A phenylalanine near the target's N-terminus sat at the heart of this site, in a greasy patch that ran on toward the C-terminal helices. The target was tetratricopeptide repeat protein 36 from Hymenoptera (possibly one domain of it), and the binder was a three-helix minibinder of 69 residues. All structures and effects here came from a prediction model, and real binding may differ.

Target: MNKLSEHDKVILDTIFDPLQPLGIDSNPGRIFNEPIEAEDDPELNEEVKEILKRAIVFSENGKFDEAFELFEKARVKAPRSASVLNDRAQALRLAGKSNEALADLNLAVEYSGGRGKAGVQALCQRAALYRFLEKDDEAREDFAKAAEQGSGFAKSQLVAMNPYAAMCNAMLHKITMEACKK

Starting binder: SGFSMYETLKMMSEEMREKFLKMLLKWLNELLEAYEDQYDSETDEEDKEEIGEIISRTKDKIRVVKKLL

Computed backbone of the complex, before any changes:
Amino acid sequence: MNKLSEHDKVILDTIFDPLQPLGIDSNPGRIFNEPIEAEDDPELNEEVKEILKRAIVFSENGKFDEAFELFEKARVKAPRSASVLNDRAQALRLAGKSNEALADLNLAVEYSGGRGKAGVQALCQRAALYRFLEKDDEAREDFAKAAEQGSGFAKSQLVAMNPYAAMCNAMLHKITMEACKK
Amino acid sequence: SGFSMYETLKMMSEEMREKFLKMLLKWLNELLEAYEDQYDSETDEEDKEEIGEIISRTKDKIRVVKKLL
Repeated sequence: MNKLSEHDKVILDTIFDPLQPLGIDSNPGRIFNEPIEAEDDPELNEEVKEILKRAIVFSENGKFDEAFELFEKARVKAPRSASVLNDRAQALRLAGKSNEALADLNLAVEYSGGRGKAGVQALCQRAALYRFLEKDDEAREDFAKAAEQGSGFAKSQLVAMNPYAAMCNAMLHKITMEACKK
Repeated sequence: SGFSMYETLKMMSEEMREKFLKMLLKWLNELLEAYEDQYDSETDEEDKEEIGEIISRTKDKIRVVKKLL
């Protein structure tokens, strides 16, 4: 077997490191949203958008009580907006409120029909939440729906979850266990 | 495990190691293609930069695996 530099040995060890695909040291569960054709959302007017912008800033600063008060105001003004539900779900995930985030994302998928920019975002967020909850079958289903609509993020996630990766992990684990028995 | 991936690969037979590395390379190439497609569709500058870093790291992984084949 060819000799590797110490730098290249470190790279080799990172191949299955779950933190390397994120590329950032501080924001687990980040969802990449690419442009999908926006659908018309008549409830998402400029007033609601401004409320959401302020709520997002509070949530990013860890001021969740202030953020959720603003998200509730947005929900009252735009009760069927999947975009409002998506933004609140992101804040709920940041706050560690997984069950409440899932409830919002279920509604966001329902109200969007799982279509358009807001529907694709809801499917991707719900899939990422399912992965966090170790519900990989549910995650693959939602990513598949988003990928069918051209989500590059969902396509990348499905490739990362594919059977070749699982087979490589299983083979490496078997060889490592045999080596440890020496 | 207590062994690095490099040391674990050294413990394999030549035939098993070659099969493993070829499967791994195939997966990494599929992953690179998917990230490149994601990069091309992305319009947010910060998100593109982050995806670009992921692409760069994936290319480094491919380079290292190819050195072992």

That phenylalanine, the target's Phe16, was flanked by the binder's Met5, Phe20, Leu24 and Trp27. Every swap was made in the binder, and each mutant was built on and compared with the best design so far.

With tyrosine in place of Leu31, predicted binding was much weaker. This helix 2 leucine had rested against the target's Val159 and Ala160, whereas tyrosine reached only Val159, and the binder's nearby Ala34 lost contacts too. The larger ring probably did not fit.

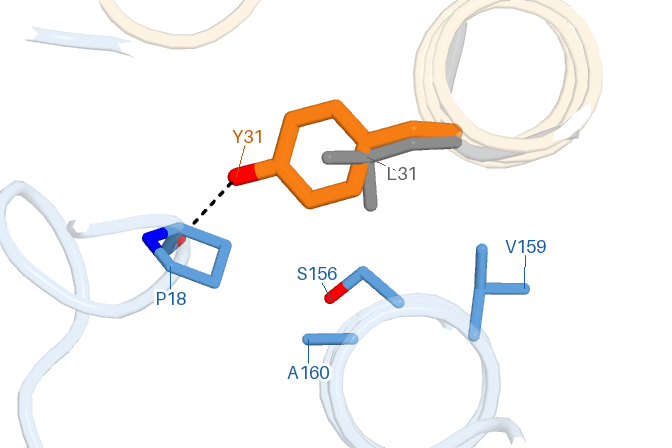
Tyrosine (orange) in place of Leu31 (gray), with the target's Pro18, Ser156, Val159 and Ala160 in blue. Here and below, any dashes link polar atoms that lie close in one sampled model; the text counts only contacts that most of the models share.

Phenylalanine in place of Ile51, together with threonine in place of Arg57, reduced predicted binding. On helix 3, the new ring kept the target's Phe32 and added its Ile24, but threonine gave up arginine's hydrogen bond to the backbone of the target's Gln20. Either swap could have been responsible.

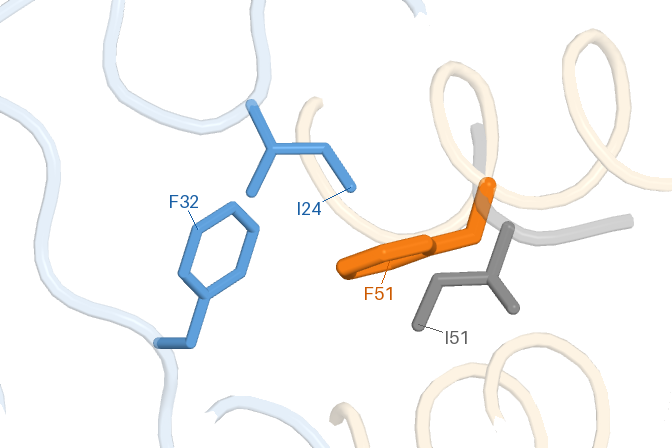
Phenylalanine in place of Ile51, beside the target's Ile24 and Phe32.

A mutant with arginine in place of Ile51 was expected to be a weaker binder. Arginine still touched the target's Phe32, but a flexible, charged side chain may have covered that ring less well than compact isoleucine.

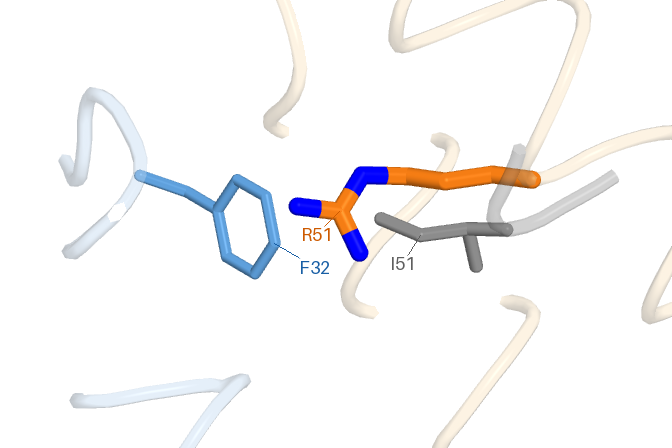
Arginine in place of Ile51, next to the target's Phe32.

Threonine in place of Ser4 and glutamine in place of Glu42 improved predicted binding, and both were carried forward. Position 4 only grazed the target's Asp13 either way. In the loop after helix 2, glutamine hydrogen-bonded to the backbone of the target's Asn33, which glutamate had hardly reached. That bond was a plausible cause, though neither swap was tested alone.

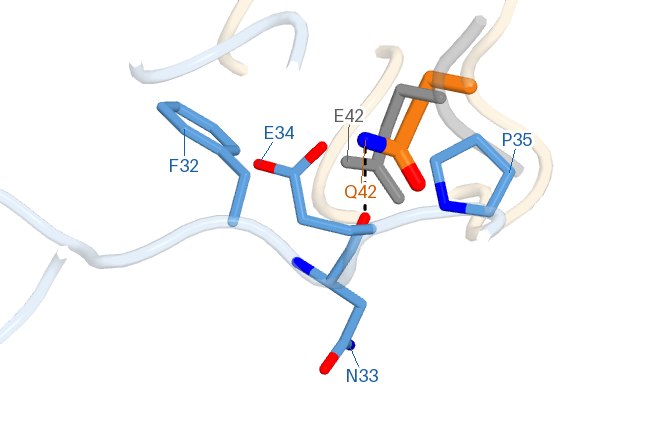
Glutamine in place of Glu42, along the target's Phe32, Asn33, Glu34 and Pro35.

Predicted binding fell sharply with phenylalanine in place of Glu30. On helix 2, a hydrogen bond to the target's Asn162 was traded for packing against its Leu158 and Val159. The binder's Trp27 also lost its hydrogen bond to that valine's backbone, suggesting that the ring disturbed its neighbors.

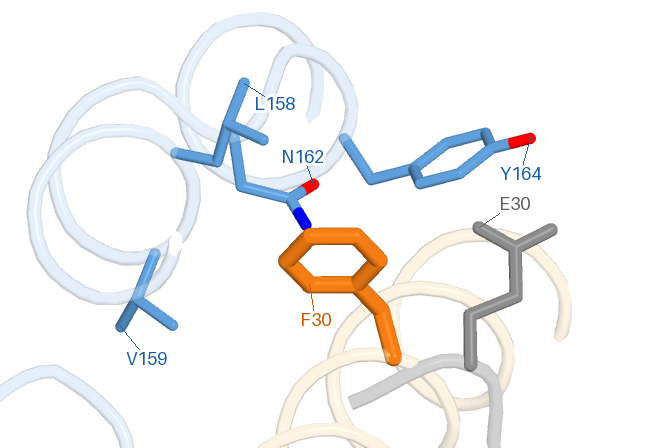
Phenylalanine in place of Glu30, near the target's Leu158, Val159 and Asn162.

Phenylalanine in place of Met23 made predicted binding stronger, and this mutant became the best design so far. From helix 2, methionine had touched just the target's Cys168, while the ring also lay against Tyr164 and Ala165. A broad, rigid side chain apparently filled this surface better.

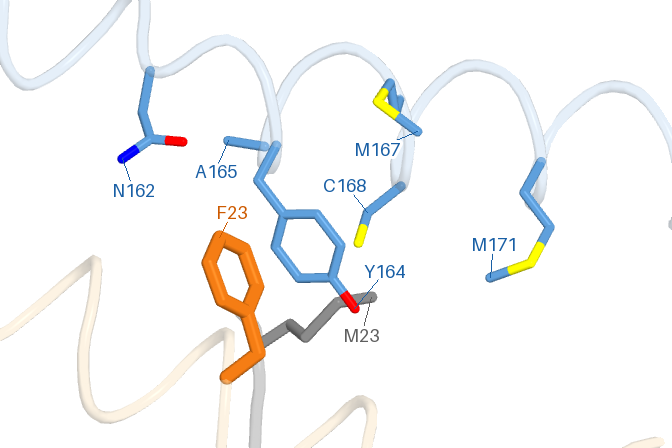
Phenylalanine in place of Met23, against the target's Tyr164, Ala165 and Cys168.

With isoleucine in place of Gln38, the design was expected to be a far weaker binder. Glutamine, late in helix 2, had touched the target's Gly152 and hydrogen-bonded to its Ser156. Isoleucine added contact with the target's Phe153 but had no polar group to keep the bond.

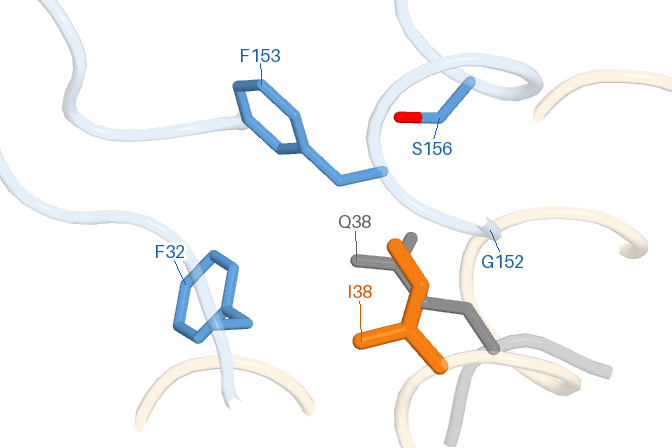
Isoleucine in place of Gln38, by the target's Gly152, Phe153 and Ser156.

Glutamate in place of Arg17, paired with tryptophan in place of Glu50, left predicted binding about the same, so neither was kept. Position 17, on helix 2, let go of the target's Met1. On helix 3, tryptophan added contact with the target's Leu22 but gave up the salt bridge to its Arg30, which the binder's Glu46 took over. Gains and losses may have canceled.

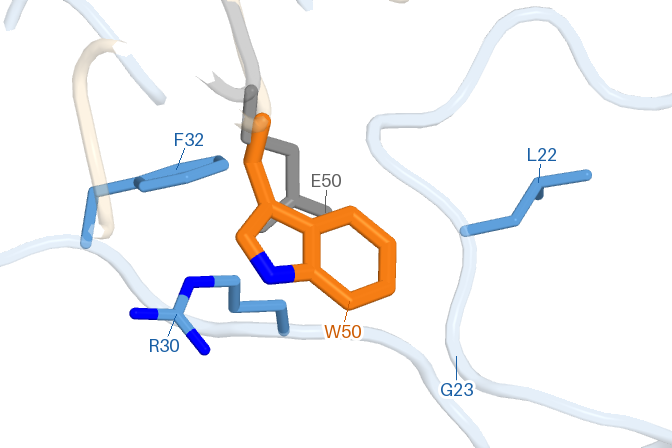
Tryptophan in place of Glu50, among the target's Leu22, Arg30 and Phe32.

Tryptophan in place of Arg17 greatly reduced predicted binding. Both side chains touched the target's Met1, so the local contacts did not explain it. Farther off, the binder's Phe3 lost the target's Thr176 and Cys180, and the binder's Thr8 lost its hydrogen bond to Thr176.

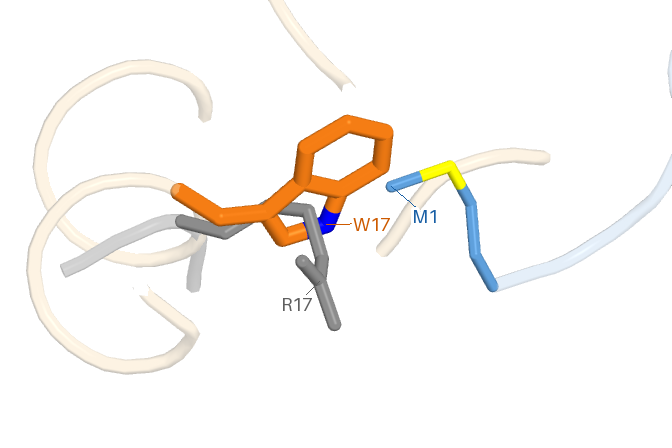
Tryptophan in place of Arg17, beside the target's Met1.

Predicted binding was much weaker with methionine in place of Trp27 and tyrosine in place of Val64. The helix 2 tryptophan had covered the target's Phe16, Ala160 and Ala165 and bonded to the Val159 backbone; methionine touched only the target's Leu22. On helix 3, tyrosine gained a hydrogen bond to the target's Asp8 and contact with Ile15, but lost Leu4. Removing the indole looked costlier, although the pair could not be separated.

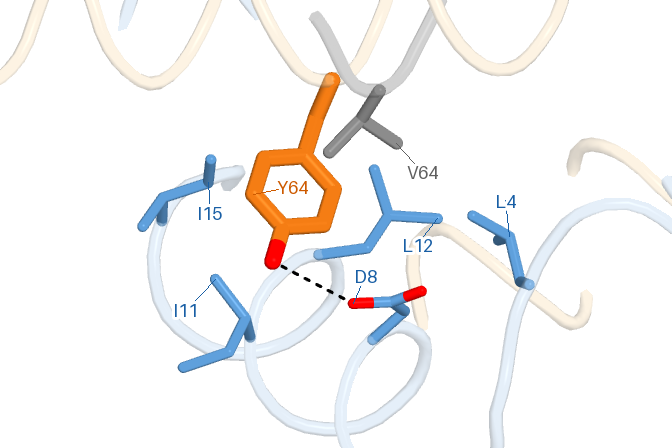
Tyrosine in place of Val64, facing the target's Leu4, Asp8, Ile11, Leu12 and Ile15.

Serine in place of Gln38 cut predicted binding steeply. It still touched the target's Gly152 but was presumably too short to bond to Ser156. Serine and isoleucine both lost that bond, suggesting that this position needed reach as well as polarity.

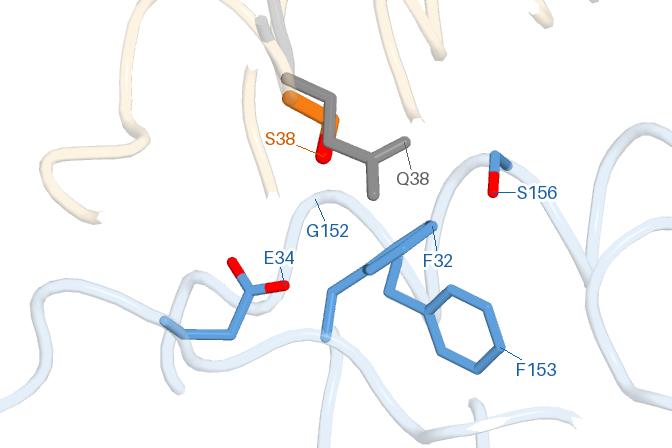
Serine in place of Gln38, near the target's Gly152 and Ser156.

The mutant with threonine in place of Phe3 and phenylalanine in place of Arg17 was expected to bind far more weakly. Phe3, in the binder's N-terminal loop, had lain across the target's Thr176, Ala179 and Cys180, where threonine made no lasting contact. The new ring at 17 only brushed the target's Met1. Since tryptophan there had also fared badly, both swaps were suspects.

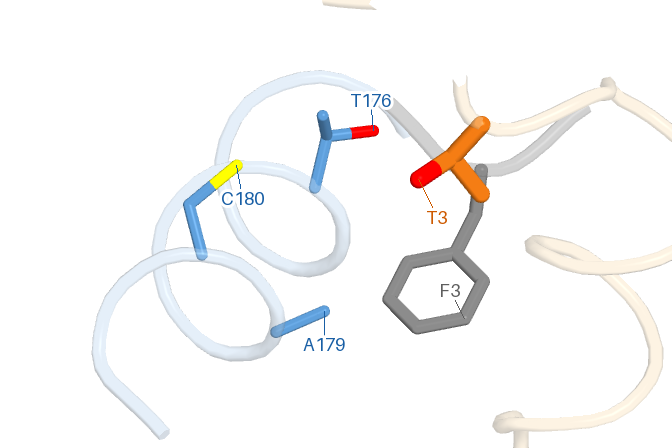
Threonine in place of Phe3, opposite the target's Thr176, Ala179 and Cys180.

Aspartate in place of Met5, along with leucine in place of Val64, left predicted binding greatly reduced. On helix 1, aspartate kept the backbone hydrogen bond to the target's Asp13 but lost the packing against Leu12 and Leu172. Leucine at 64 lost the target's Leu4. A negative charge in a greasy spot beside another aspartate seemed the likelier problem, but was not tested alone.

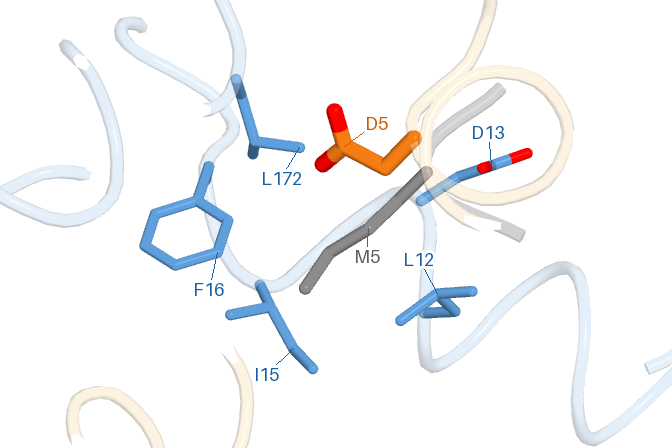
Aspartate in place of Met5, among the target's Leu12, Asp13, Phe16 and Leu172.

With glycine in place of Phe20, predicted binding was far weaker. The ring had pressed against the target's Phe16, Cys168 and Leu172, while glycine only skimmed Cys168 and Met171. Removing the whole side chain probably left a gap and may have loosened helix 2.

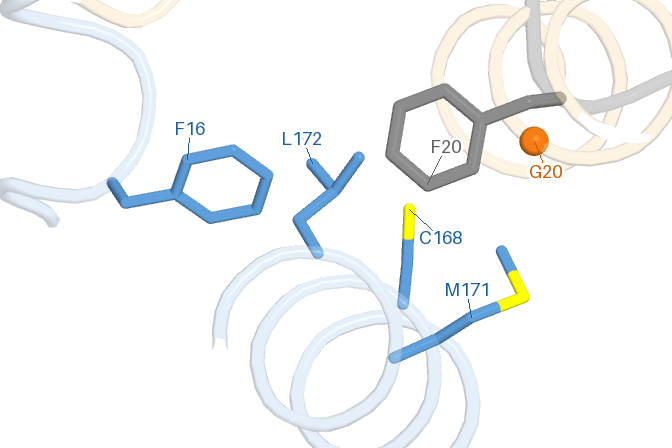
Glycine in place of Phe20, by the target's Phe16, Cys168, Met171 and Leu172.

Leucine in place of Met5 and valine in place of Phe20 gave stronger predicted binding, and both joined the best design so far. Leucine kept the target's Leu12 and Leu172 and the backbone bond to Asp13, and added Ile15. Valine made only glancing contacts, while the binder's Met12 picked up the target's Leu172. The ring at 20 was thus dispensable in this combination, perhaps because valine retained bulk that glycine lacked. Neither swap could be credited alone.

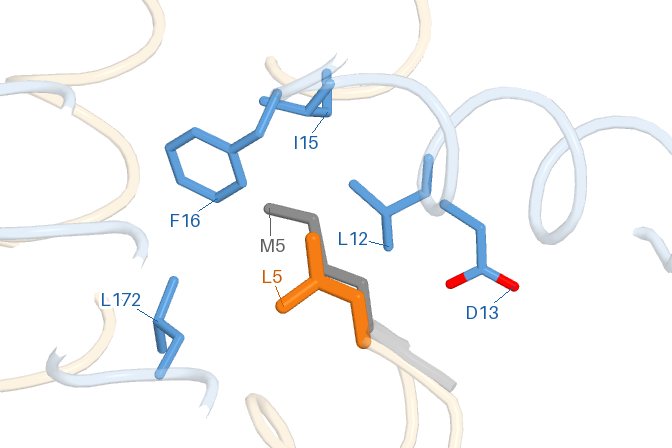
Leucine in place of Met5, among the target's Leu12, Asp13, Ile15, Phe16 and Leu172.

Arginine in place of Leu9 was expected to make a much weaker binder. This helix 1 leucine had nestled against the target's Met1 and Leu12. Arginine held neither, and the binder shifted on the target, its Phe3 and Leu5 losing contacts as well. The charge was probably unwelcome in this hydrophobic cluster.

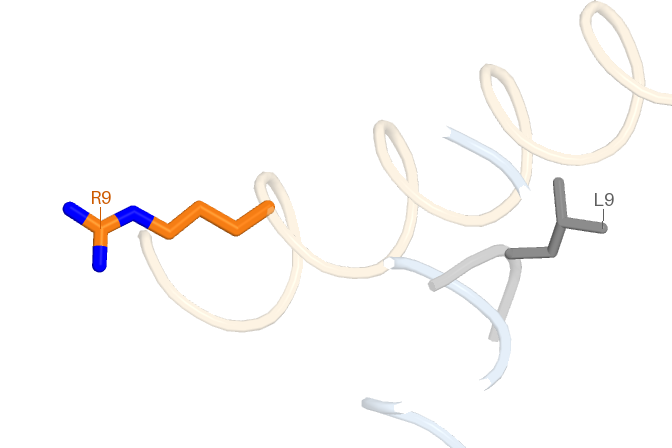
Arginine in place of Leu9, with the old binder overlaid on the new pose and no target residue close enough to draw.

Predicted binding dropped a long way with histidine in place of Phe23 and alanine in place of Lys67. The smaller, more polar ring lost the target's Tyr164 and Ala165 and scarcely met Cys168. On helix 3, alanine kept a backbone bond to the target's Asn2 but lost the Leu4 contact and the Asp8 salt bridge. Both swaps may have contributed.

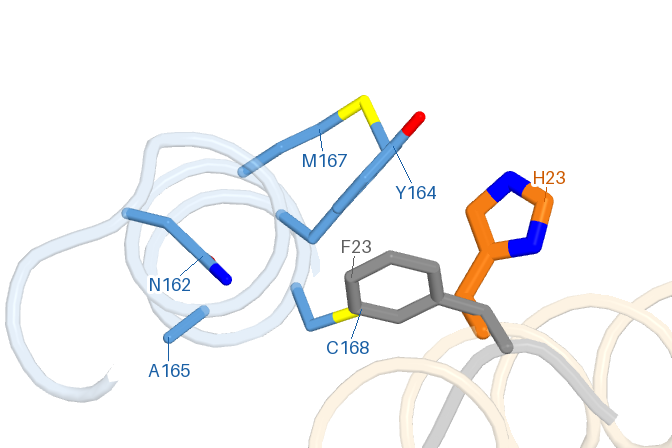
Histidine in place of Phe23, near the target's Tyr164, Ala165 and Cys168.

Alanine in place of Thr8, combined with valine in place of Glu50, weakened predicted binding. On helix 1, alanine still touched the target's Ile175 but could not hydrogen-bond to Thr176. Valine lost both the salt bridge to the target's Arg30 and the contact with Phe32. Either loss could have mattered.

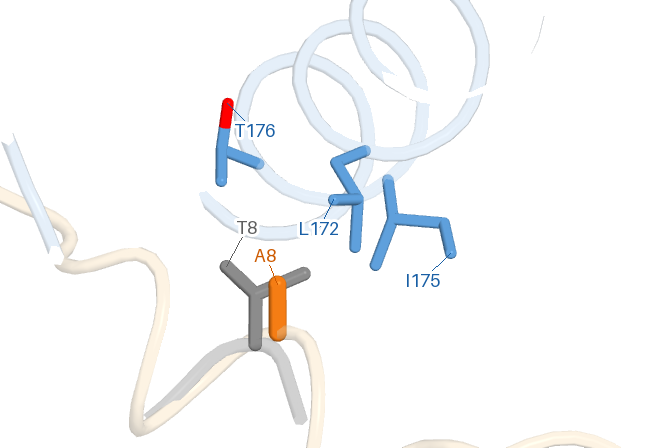
Alanine in place of Thr8, beside the target's Leu172, Ile175 and Thr176.

The best design overall carried threonine in place of Ser4, leucine in place of Met5, valine in place of Phe20, phenylalanine in place of Met23 and glutamine in place of Glu42. Its predicted binding was much stronger than that of the starting binder, and its interface was modeled with confidence.

Final binder: SGFTLYETLKMMSEEMREKVLKFLLKWLNELLEAYEDQYDSQTDEEDKEEIGEIISRTKDKIRVVKKLL

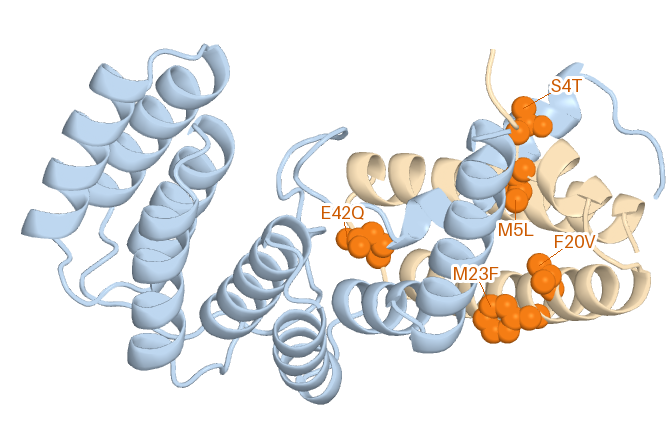
The final complex, with the target in pale blue, the binder in pale orange and the side chains changed from the start as orange spheres.

For this target, the predictions favored a well-fitted hydrophobic core. The binder's Leu5 and Leu9 covered the target's Leu12 region, Phe23 lay on its Tyr164, Ala165 and Cys168, and Leu31 fitted against its Val159 and Ala160. Isoleucine at 51 suited the target's Phe32. The binder's Trp27 over the target's Phe16, Phe3 on the C-terminal helix and small Val64 also looked worth keeping, though they were only changed in pairs.

Around that core, the predictions favored polar side chains that reached a partner, most clearly the binder's Gln38 to the target's Ser156. Paired swaps gave less certain support for the binder's Gln42, Thr8 and Lys67 meeting the target's Asn33, Thr176 and Asp8, respectively. The swaps to avoid were charges at binder positions 9, 51 and probably 5, aromatic rings at 17, 30 and 31, and glycine at 20.